Side-chain swaps in a minibinder against a CHC2-type zinc finger protein

The target is a bacterial zinc finger CHC2-type domain-containing protein.

Target sequence: MSQCKICGKDIDEKNPYFVLSFNKEATEEGEKKIIHSEKGIPICEECGSEGFPSVLRNLKSINEADTELSEKMKSLMKSVDMLELMKEYGISGEKVGTRNQYLTKCPFHDQEASFLIDAKNKEYFCFCEGLKGDIFSFVINYDRDVEHKHTTLKQAVDHLIEKFPIQ

Starting binder sequence: SKTILERNADMAVRALEQAGYDIKSMEKEVDEELGEIRLALEAYDLNGKEIEIYVIITPRDIDITIYENQ

Predicted starting complex, target first:
């Protein structure tokens, strides 16, 4: 019985789910070699539809590729105030429930009451298309979908450090 | 509306970007007979090195291969 790599929920193979394989190959001295291989990674349908990007960032072969970037991201997850980040983008919402969550108009689709800000976990959820993201995904997606500009993960991290200094 | 293959391809590209790969170009081939989409990407890795990324997308499987030129 497989468990979803993201949420740990058991996967019933009779129901829809995703399988991810990630490989790194290189040519060394004229010969192709497999450097890394992570195959058959199960992801439940809900997680694949909502948070597939986070699966790649959590793979061991990716996490070990740039330790400086990884450490900066860990520090930002501690230092970033999600509500202050949203405020810098002109986004504020009405508090809902008791879990430090705020509901507002979706900045990506301009649809009322479709964007949930989870200030505790520093995540957002877009109900328009069932998309979930974190502070880094937000910067990248906002730049792409609202500002129509390309922003890399390193650039998003640098932007966040400028606003929320680490250390 | 997008097919499941196109949606999975979009998810794979977005996931690579958010994992830190800086994608510079993309060639996309849709193979309806095999039921897959194949992507050939030119990108920079997390250290700024030029790499090639190949993605094979089916309704269930997403296979990503990163090729580093040496």
């Amino acid at each position: 019985m497989s468990q979803c790599k993201i949420c740990g929920k058991d996967i019933d193979e009779k129901n829809p789910y995703f399988v991810l394989s990630f490989n790194k190959e290189a040519t060394e001295e004229g010969e192709k070699k497999i450097i890394h291989s992570e195959k058959g990674i199960p992801i439940c349908e809900e997680c694949g539809s909502e948070g597939f990007p986070s699966v790649l960032r959590n793979l061991k072969s990716i996490n070990e590729a740039d330790t400086e970037l990884s450490e900066k991201m860990k520090s930002l997850m501690k230092s970033v105030d999600m509500l202050e980040l949203m405020k810098e983008y002109g986004i504020s919402g009405e508090k809902v429930g008791t879990r430090n969550q705020y509901l507002t108009k979706c900045p990506f689709h301009d649809q009322e009451a479709s964007f949930l800000i989870d200030a505790k976990n520093k995540e957002y959820f877009c109900f328009c298309e069932g998309l979930k993201g974190d502070i880094f995904s937000f910067v990248i997606n906002y730049d792409r979908d609202v500002e129509h500009k390309h922003t890399t993960l390193k650039q998003a991290v640098d932007h966040l450090i400028e606003k929320f200094p680490i250390q | 509306s997008k097919t499941i293959l196109e949606r999975n391809a979009d998810m794979a590209v977005r996931a690579l970007e958010q994992a830190g790969y800086d994608i510079k170009s993309m060639e996309k081939e849709v193979d309806e007979e095999l039921g897959e989409i194949r992507l050939a990407l030119e990108a920079y890795d997390l250290n700024g090195k030029e790499i090639e990324i190949y993605v094979i997308i089916t309704p269930r499987d997403i296979d990503i291969t990163i090729y580093e030129n040496q």

All structures and effects described here are computed, with outcomes judged from interface scores and not measured by experiment.

What happens when the starting binder receives A15->Q in its first helix? The swap is predicted to be strongly deleterious. Binder A15 rests against target F52 and P53, and with glutamine there the binder cannot be placed reliably. A longer, polar side chain probably fits badly where a methyl group meets these nonpolar rings. The starting sequence remains the working design.

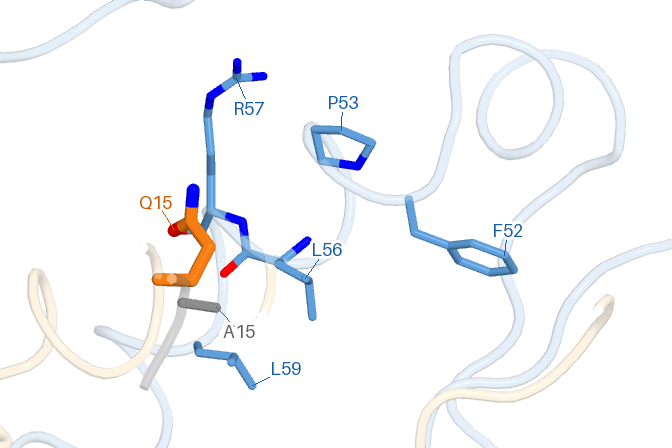
A15->Q near target F52, P53 and L56, with the old side chain gray, the new one orange and target residues blue. Here and below, any dashes link polar atoms that lie close in one sampled model; only those that persist from model to model count as bonds in the text.

How does I62->A, in the binder's fourth strand, fare? This design is far inferior by the score. Binder I62 pairs its backbone with target V19 and S21 and lays its side chain against L20 and F52. The alanine variant has no dependable bound arrangement, suggesting that the starting design relies on that hydrophobic packing.

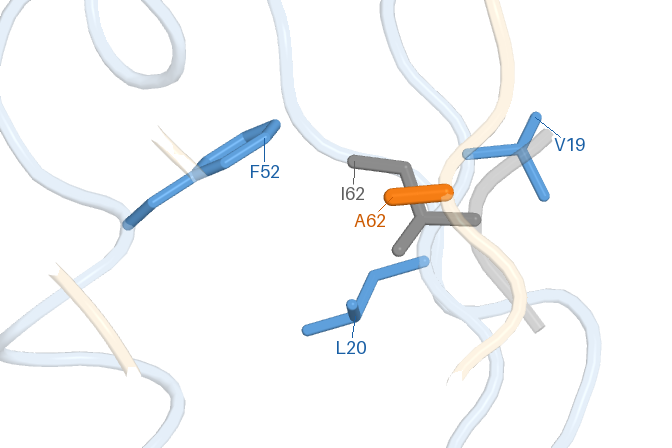
Binder swap I62->A beside target V19, L20 and F52.

What comes of combining E17->L, L46->R, N47->A and Y67->E? The result is a poorer predicted binder. In a binder loop, L46 lies against target D66 and L69 and forms a backbone hydrogen bond to K154, whereas arginine turns to target I62 and L153. Binder Y67 gives up its packing with target E25 and K32 for a glutamate hydrogen bond to T27. Either exchange could be costly, but neither is separated from the swaps at the lightly engaged positions 17 and 47.

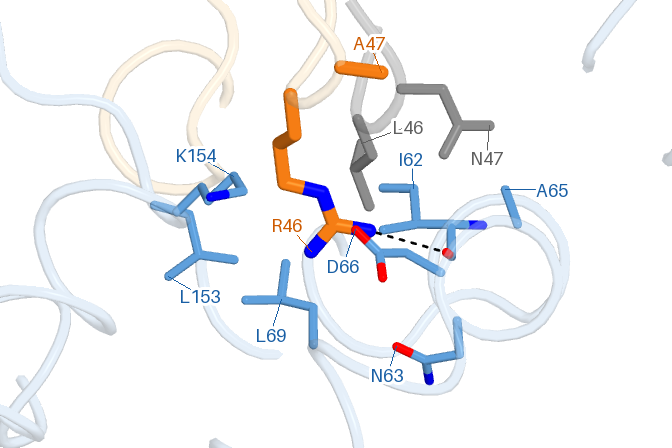
L46->R and N47->A with target I62, D66, L69, L153 and K154.

How does a design with A12->V, G48->S, R60->Y and I64->K compare? It is much inferior by the score, and its placement is uncertain. Binder A12 and G48 only graze the target, but R60 hydrogen bonds to target Y17, and I64 sits among target L20, F22 and L56. Putting a charged lysine into that hydrophobic patch is a plausible cause, though the other swaps may contribute.

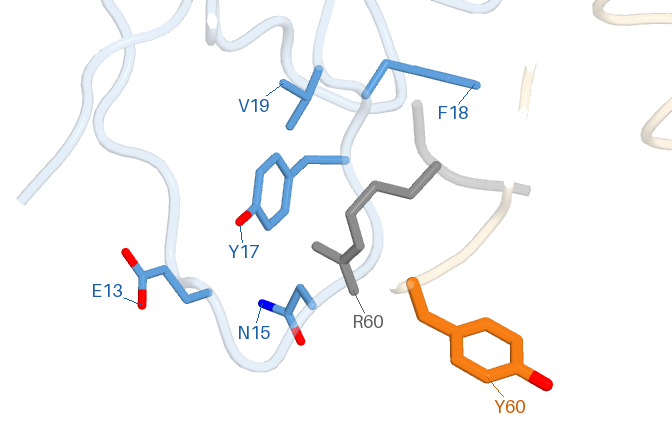
R60->Y, overlaid on the earlier pose, near target Y17, F18 and V19.

What is the effect of R7->Y, R14->K, Y67->F and Q70->L together? They are predicted to be deleterious. Binder position 7 has no stable contact before or after, and K14 drops the close approach of R14 to the like-charged target R144. Binder F67 keeps target E25 but loses K32, while L70 meets target A26. Elsewhere, binder M11 leaves target F18 and F52, a loss of hydrophobic contact that may outweigh any relief from repulsion.

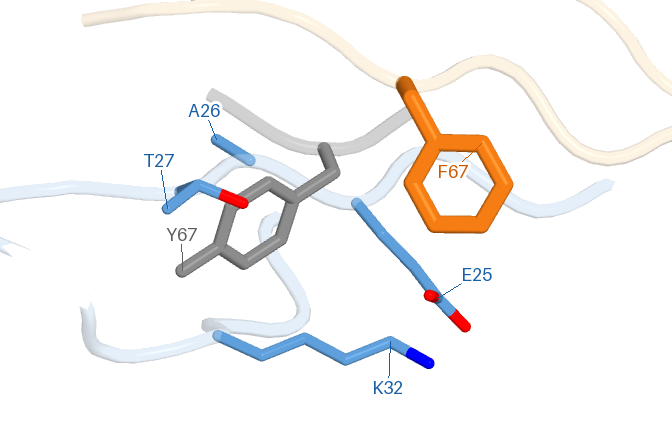
Y67->F alongside target E25, A26, T27 and K32.

Where do A15->L, L46->F, I62->F and D63->N leave the binder? They make it a far poorer predicted binder, with no trustworthy model of the complex. Binder A15 and I62 both contact target F52, so enlarging both may crowd that ring. The contacts of binder L46 with target L69 and of binder D63 with target N23 are also at stake, and no single swap can be blamed.

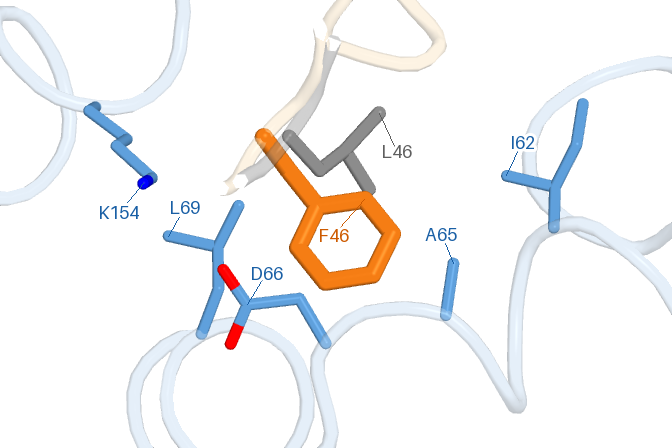
L46->F, superimposed on the earlier pose, with target D66, L69 and K154.

What follows from Q18->L, A19->Y, R60->W and I64->L? By the score, the design is far inferior, and its bound position is unresolved. Leucine cannot reproduce the side-chain hydrogen bonds from binder Q18 to target S137 and N141. Tyrosine also needs much more room than binder A19 occupies against target L56. Both are reasonable suspects, as are the altered shapes at binder positions 60 and 64.

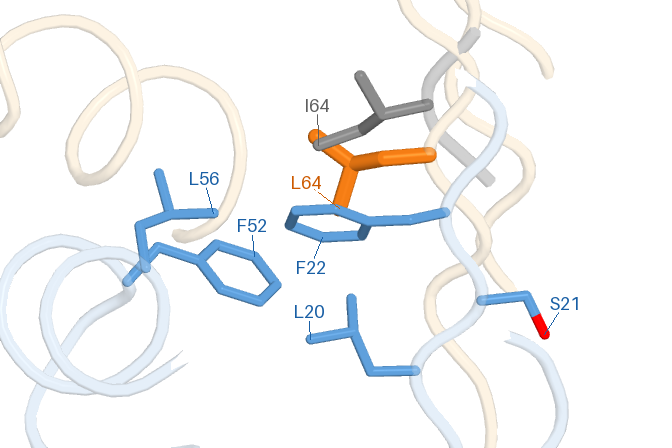
I64->L among target L20, F22, F52 and L56.

How does the binder respond to R14->Y, E17->L, Y67->F and Q70->N? It becomes a poorer predicted binder and docks differently. Binder positions 14 and 17, formerly near target R144, now put tyrosine against target F125 and leucine loosely beside G130, L131 and K132. Binder F67 meets target N23 and E25, and binder N70 meets target K24 and I35. Removing charges from the helix may encourage the move, but the new contacts bring no net advantage.

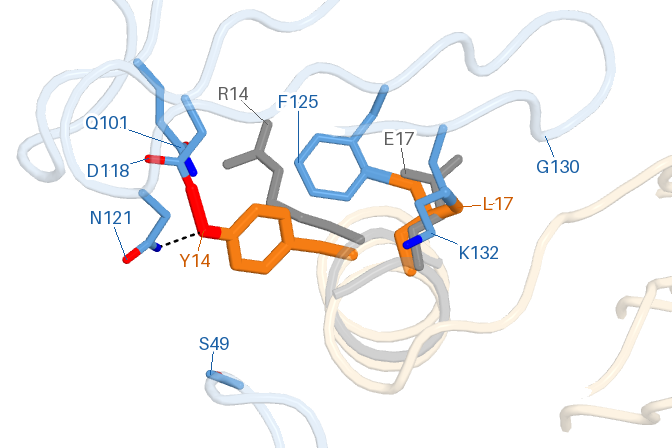
R14->Y and E17->L near target F125, G130 and K132, with the old binder overlaid on the new pose.

What do A15->M, D22->L, R60->K and D63->R do as a group? Their predicted effect is severely deleterious, and no reliable complex emerges. In the working design, binder D22, R60 and D63 hydrogen bond to target H150, Y17 and N23, respectively. The swaps may disturb those bonds while forcing a long methionine toward target F52 and P53.

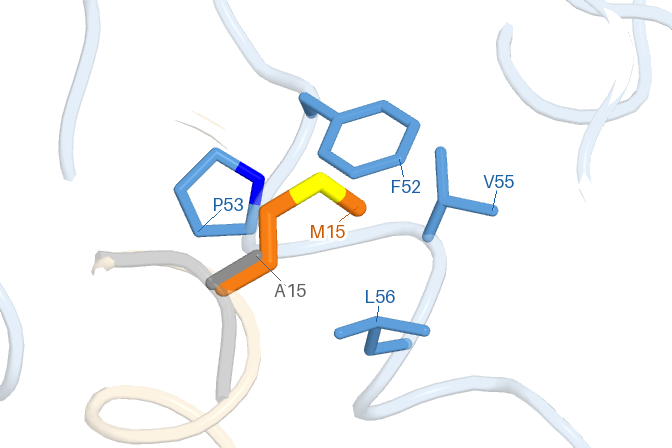
A15->M, set onto the earlier pose, beside target F52, P53, V55 and L56.

What if the only swap is binder I62->S? The design is a much poorer predicted binder, without a well-defined docking position. Serine could in principle keep the backbone pairing with target V19 and S21, but it is small and polar. As with alanine, the likely problem is lost packing against target L20 and F52 in this version of the binder.

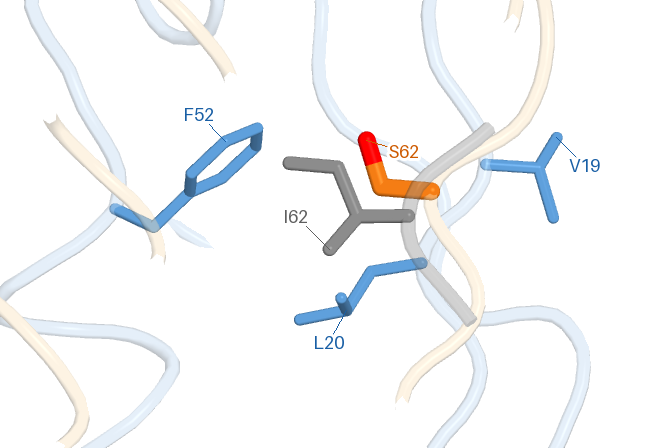
Binder swap I62->S facing target V19, L20 and F52.

How does the binder do with I62->L? It is inferior by the score, though less so than with alanine or serine. Leucine retains the backbone bonds to target V19 and S21 but loses the packing with L20 and F52. Binder M11, A15 and L16 also lose contact with target F52, P53 and L56, respectively. Since leucine and isoleucine are isomers, shape here appears to influence how the helix sits.

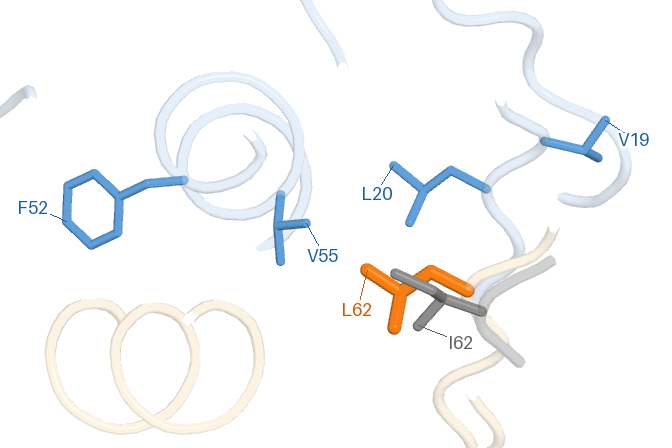
Binder swap I62->L with target V19, L20, F52 and V55.

What does A15->V do by itself? It is predicted to be deleterious. Valine contacts target L56 in place of F52 and P53, while binder M11 loses target F18 and binder R60 loses its hydrogen bond to target Y17. Even a modest, nonpolar enlargement seems to displace the helix.

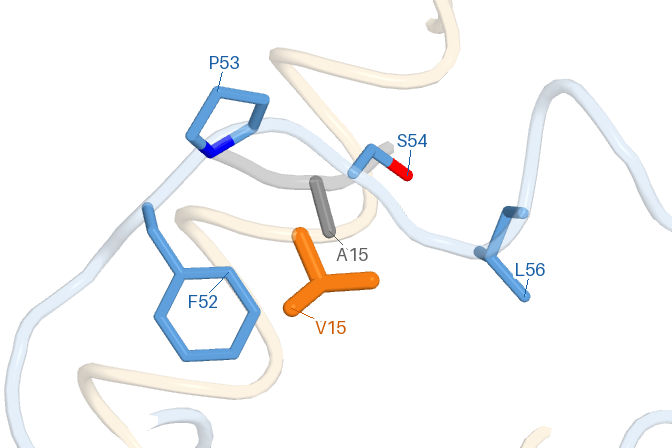
A15->V next to target F52, P53, S54 and L56.

How do A15->K, G48->S, T65->H and Q70->T turn out? The design falls far below the working design by the score, and its mode of binding is unclear. Binder T65 normally hydrogen bonds to target N23, whereas binder G48 and Q70 are marginal contacts. Crowding of target F52 and P53 by lysine would agree with the other enlargements of A15, although this design does not isolate it.

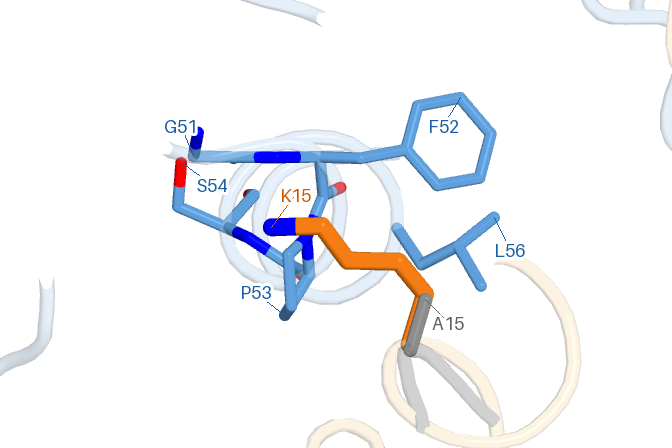
A15->K, placed on the earlier pose, near target G51, F52, P53 and L56.

What results from A15->G, Q18->E, P59->E and I62->A in the binder? This is a better predicted binder, and all four swaps enter the working design. Binder G15 only skims target F52, P53 and L56. Binder E18 keeps the hydrogen bonds to target S137 and N141, and position 59 still just brushes target F18. Binder A62 holds the strand pairing and contacts target F52, though no longer L20. Meanwhile, binder R7 gains hydrogen bonds to the backbone of target E129 and G130.

Because I62->A alone is strongly deleterious, its effect depends on its companions. Perhaps glycine lets the helix settle so that a shorter side chain at 62 suffices, but no individual swap can be credited.

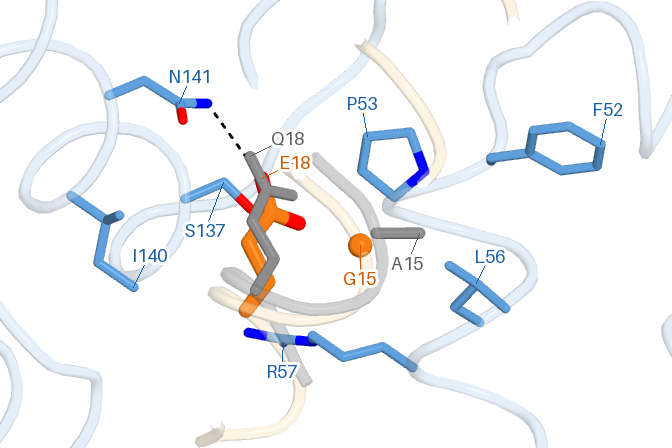
Q18->E and A15->G with target F52, P53, R57, S137 and N141.

What happens when I66->V is added in the fourth strand? The swap is predicted to be strongly beneficial and joins the working design. Valine keeps the packing against target F22 and the backbone bonds to N23 and E25, giving up contact with K24. Over in the helix, binder R7 gains salt bridges with target E50 and E129, although binder T65 loses its hydrogen bond to target N23. The smaller side chain, still well suited to a strand, may allow the whole binder to seat more favorably.

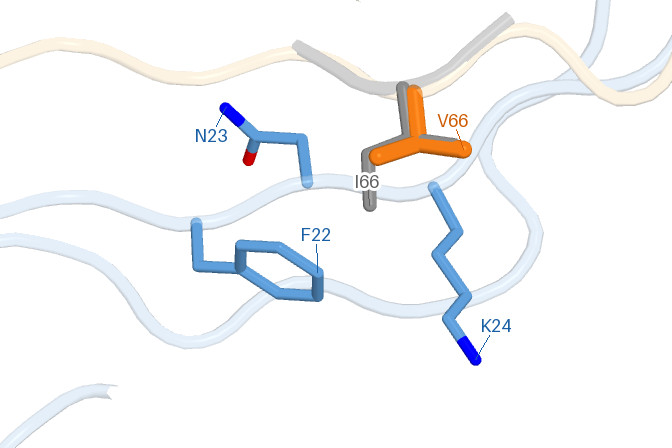
I66->V beside target F22, N23 and K24.

What difference do S25->K, E36->R, I51->V and D61->E make? They are predicted to be roughly neutral and are not carried forward. Binder positions 25, 36 and 51 have no lasting contact with the target in either form, which probably explains the tolerance. Binder E61 lies more fully against target V19 than aspartate does, with no clear benefit.

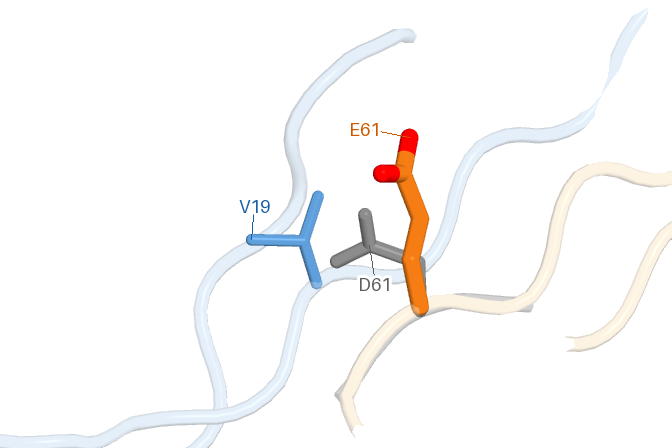
D61->E next to target V19.

How does I64->Y affect the working design? It yields a far poorer predicted binder. Binder I64 pairs with the backbone of target S21 and N23 and nestles against F22 and L56, whereas tyrosine holds no consistent contact. The binder shifts, and its R7 loses the salt bridge to target E50. The large ring probably cannot fit while the strands stay paired.

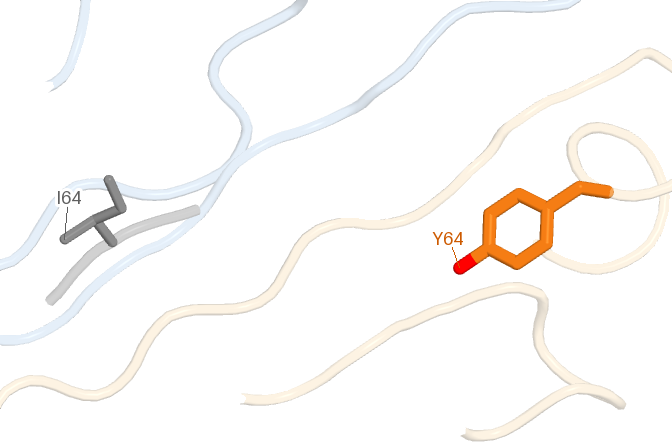
I64->Y with the old binder overlaid on the new pose and no target residue near enough to draw.

What is the outcome of E18->Q, L46->I, A62->I and V66->I? The design is far inferior by the score. Locally, little seems amiss: binder Q18 still bonds to target S137 and N141, I46 keeps the loop's contacts, and binder I62 and I66 regain target L20 and K24. However, binder R7 loses its salt bridge to target E50 and its hydrogen bond to the E129 backbone. Reversing the valine swap could account for much of the decline, given its effect alone.

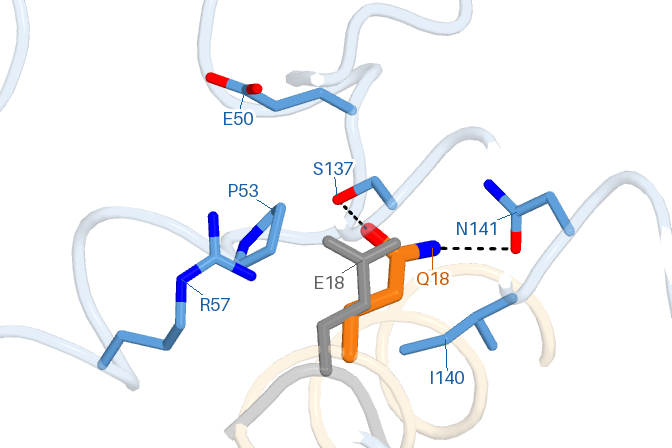
E18->Q among target P53, R57, S137, I140 and N141.

What does A62->D do in the fourth strand? It is predicted to be strongly deleterious. Alanine's backbone pairing with target V19 and S21 and its contact with F52 disappear, and aspartate ends up against target K14 as the binder moves. Binder R7 also parts from target E50. The cost of burying a negative charge beside a phenylalanine is a likely explanation.

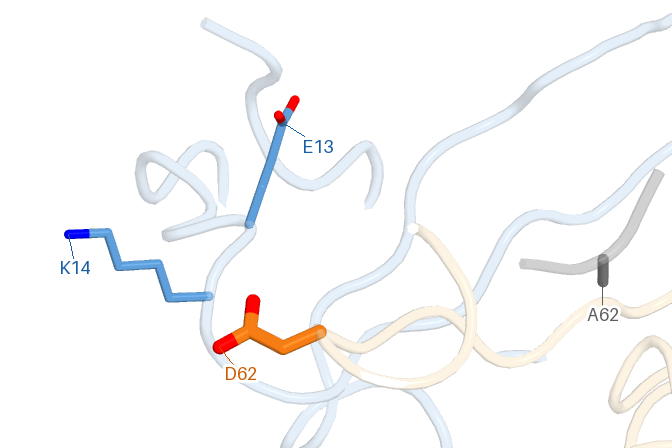
A62->D near target E13 and K14, with the old binder superimposed on the new pose.

The best design overall carries A15->G, Q18->E, P59->E, I62->A and I66->V. It is far superior to the start by the score, and its interface is predicted with confidence.

Final binder sequence: SKTILERNADMAVRGLEEAGYDIKSMEKEVDEELGEIRLALEAYDLNGKEIEIYVIITERDADITVYENQ

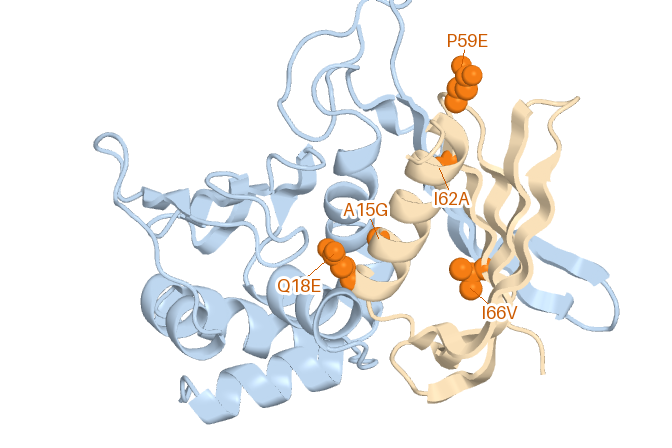
The whole final complex, with the target pale blue, the binder pale orange and side chains that differ from the start as orange spheres.

The predictions favor a binder that pairs a strand with the target and lays a helix beside target F52. Binder positions 60, 62, 64, 66 and 68 supply backbone hydrogen bonds along target V19, S21, N23 and E25. The central side chains are best kept nonpolar and carefully sized, with isoleucine at 64 against target F22 and L56, and valine at 66 against F22. Binder position 62 prefers isoleucine in the starting context, yet alanine serves in the company of G15, E18 and E59.

On the helix, the favored pattern is a very small residue at 15, methionine at 11 against target F52, and a polar side chain at 18 that bonds to target S137 and N141. Salt bridges from binder R7 to target E50 and E129 accompany the best result, though their contribution is not isolated. The predictions argue against enlarging binder position 15, placing serine or aspartate at 62, or introducing tyrosine, and probably lysine, at 64.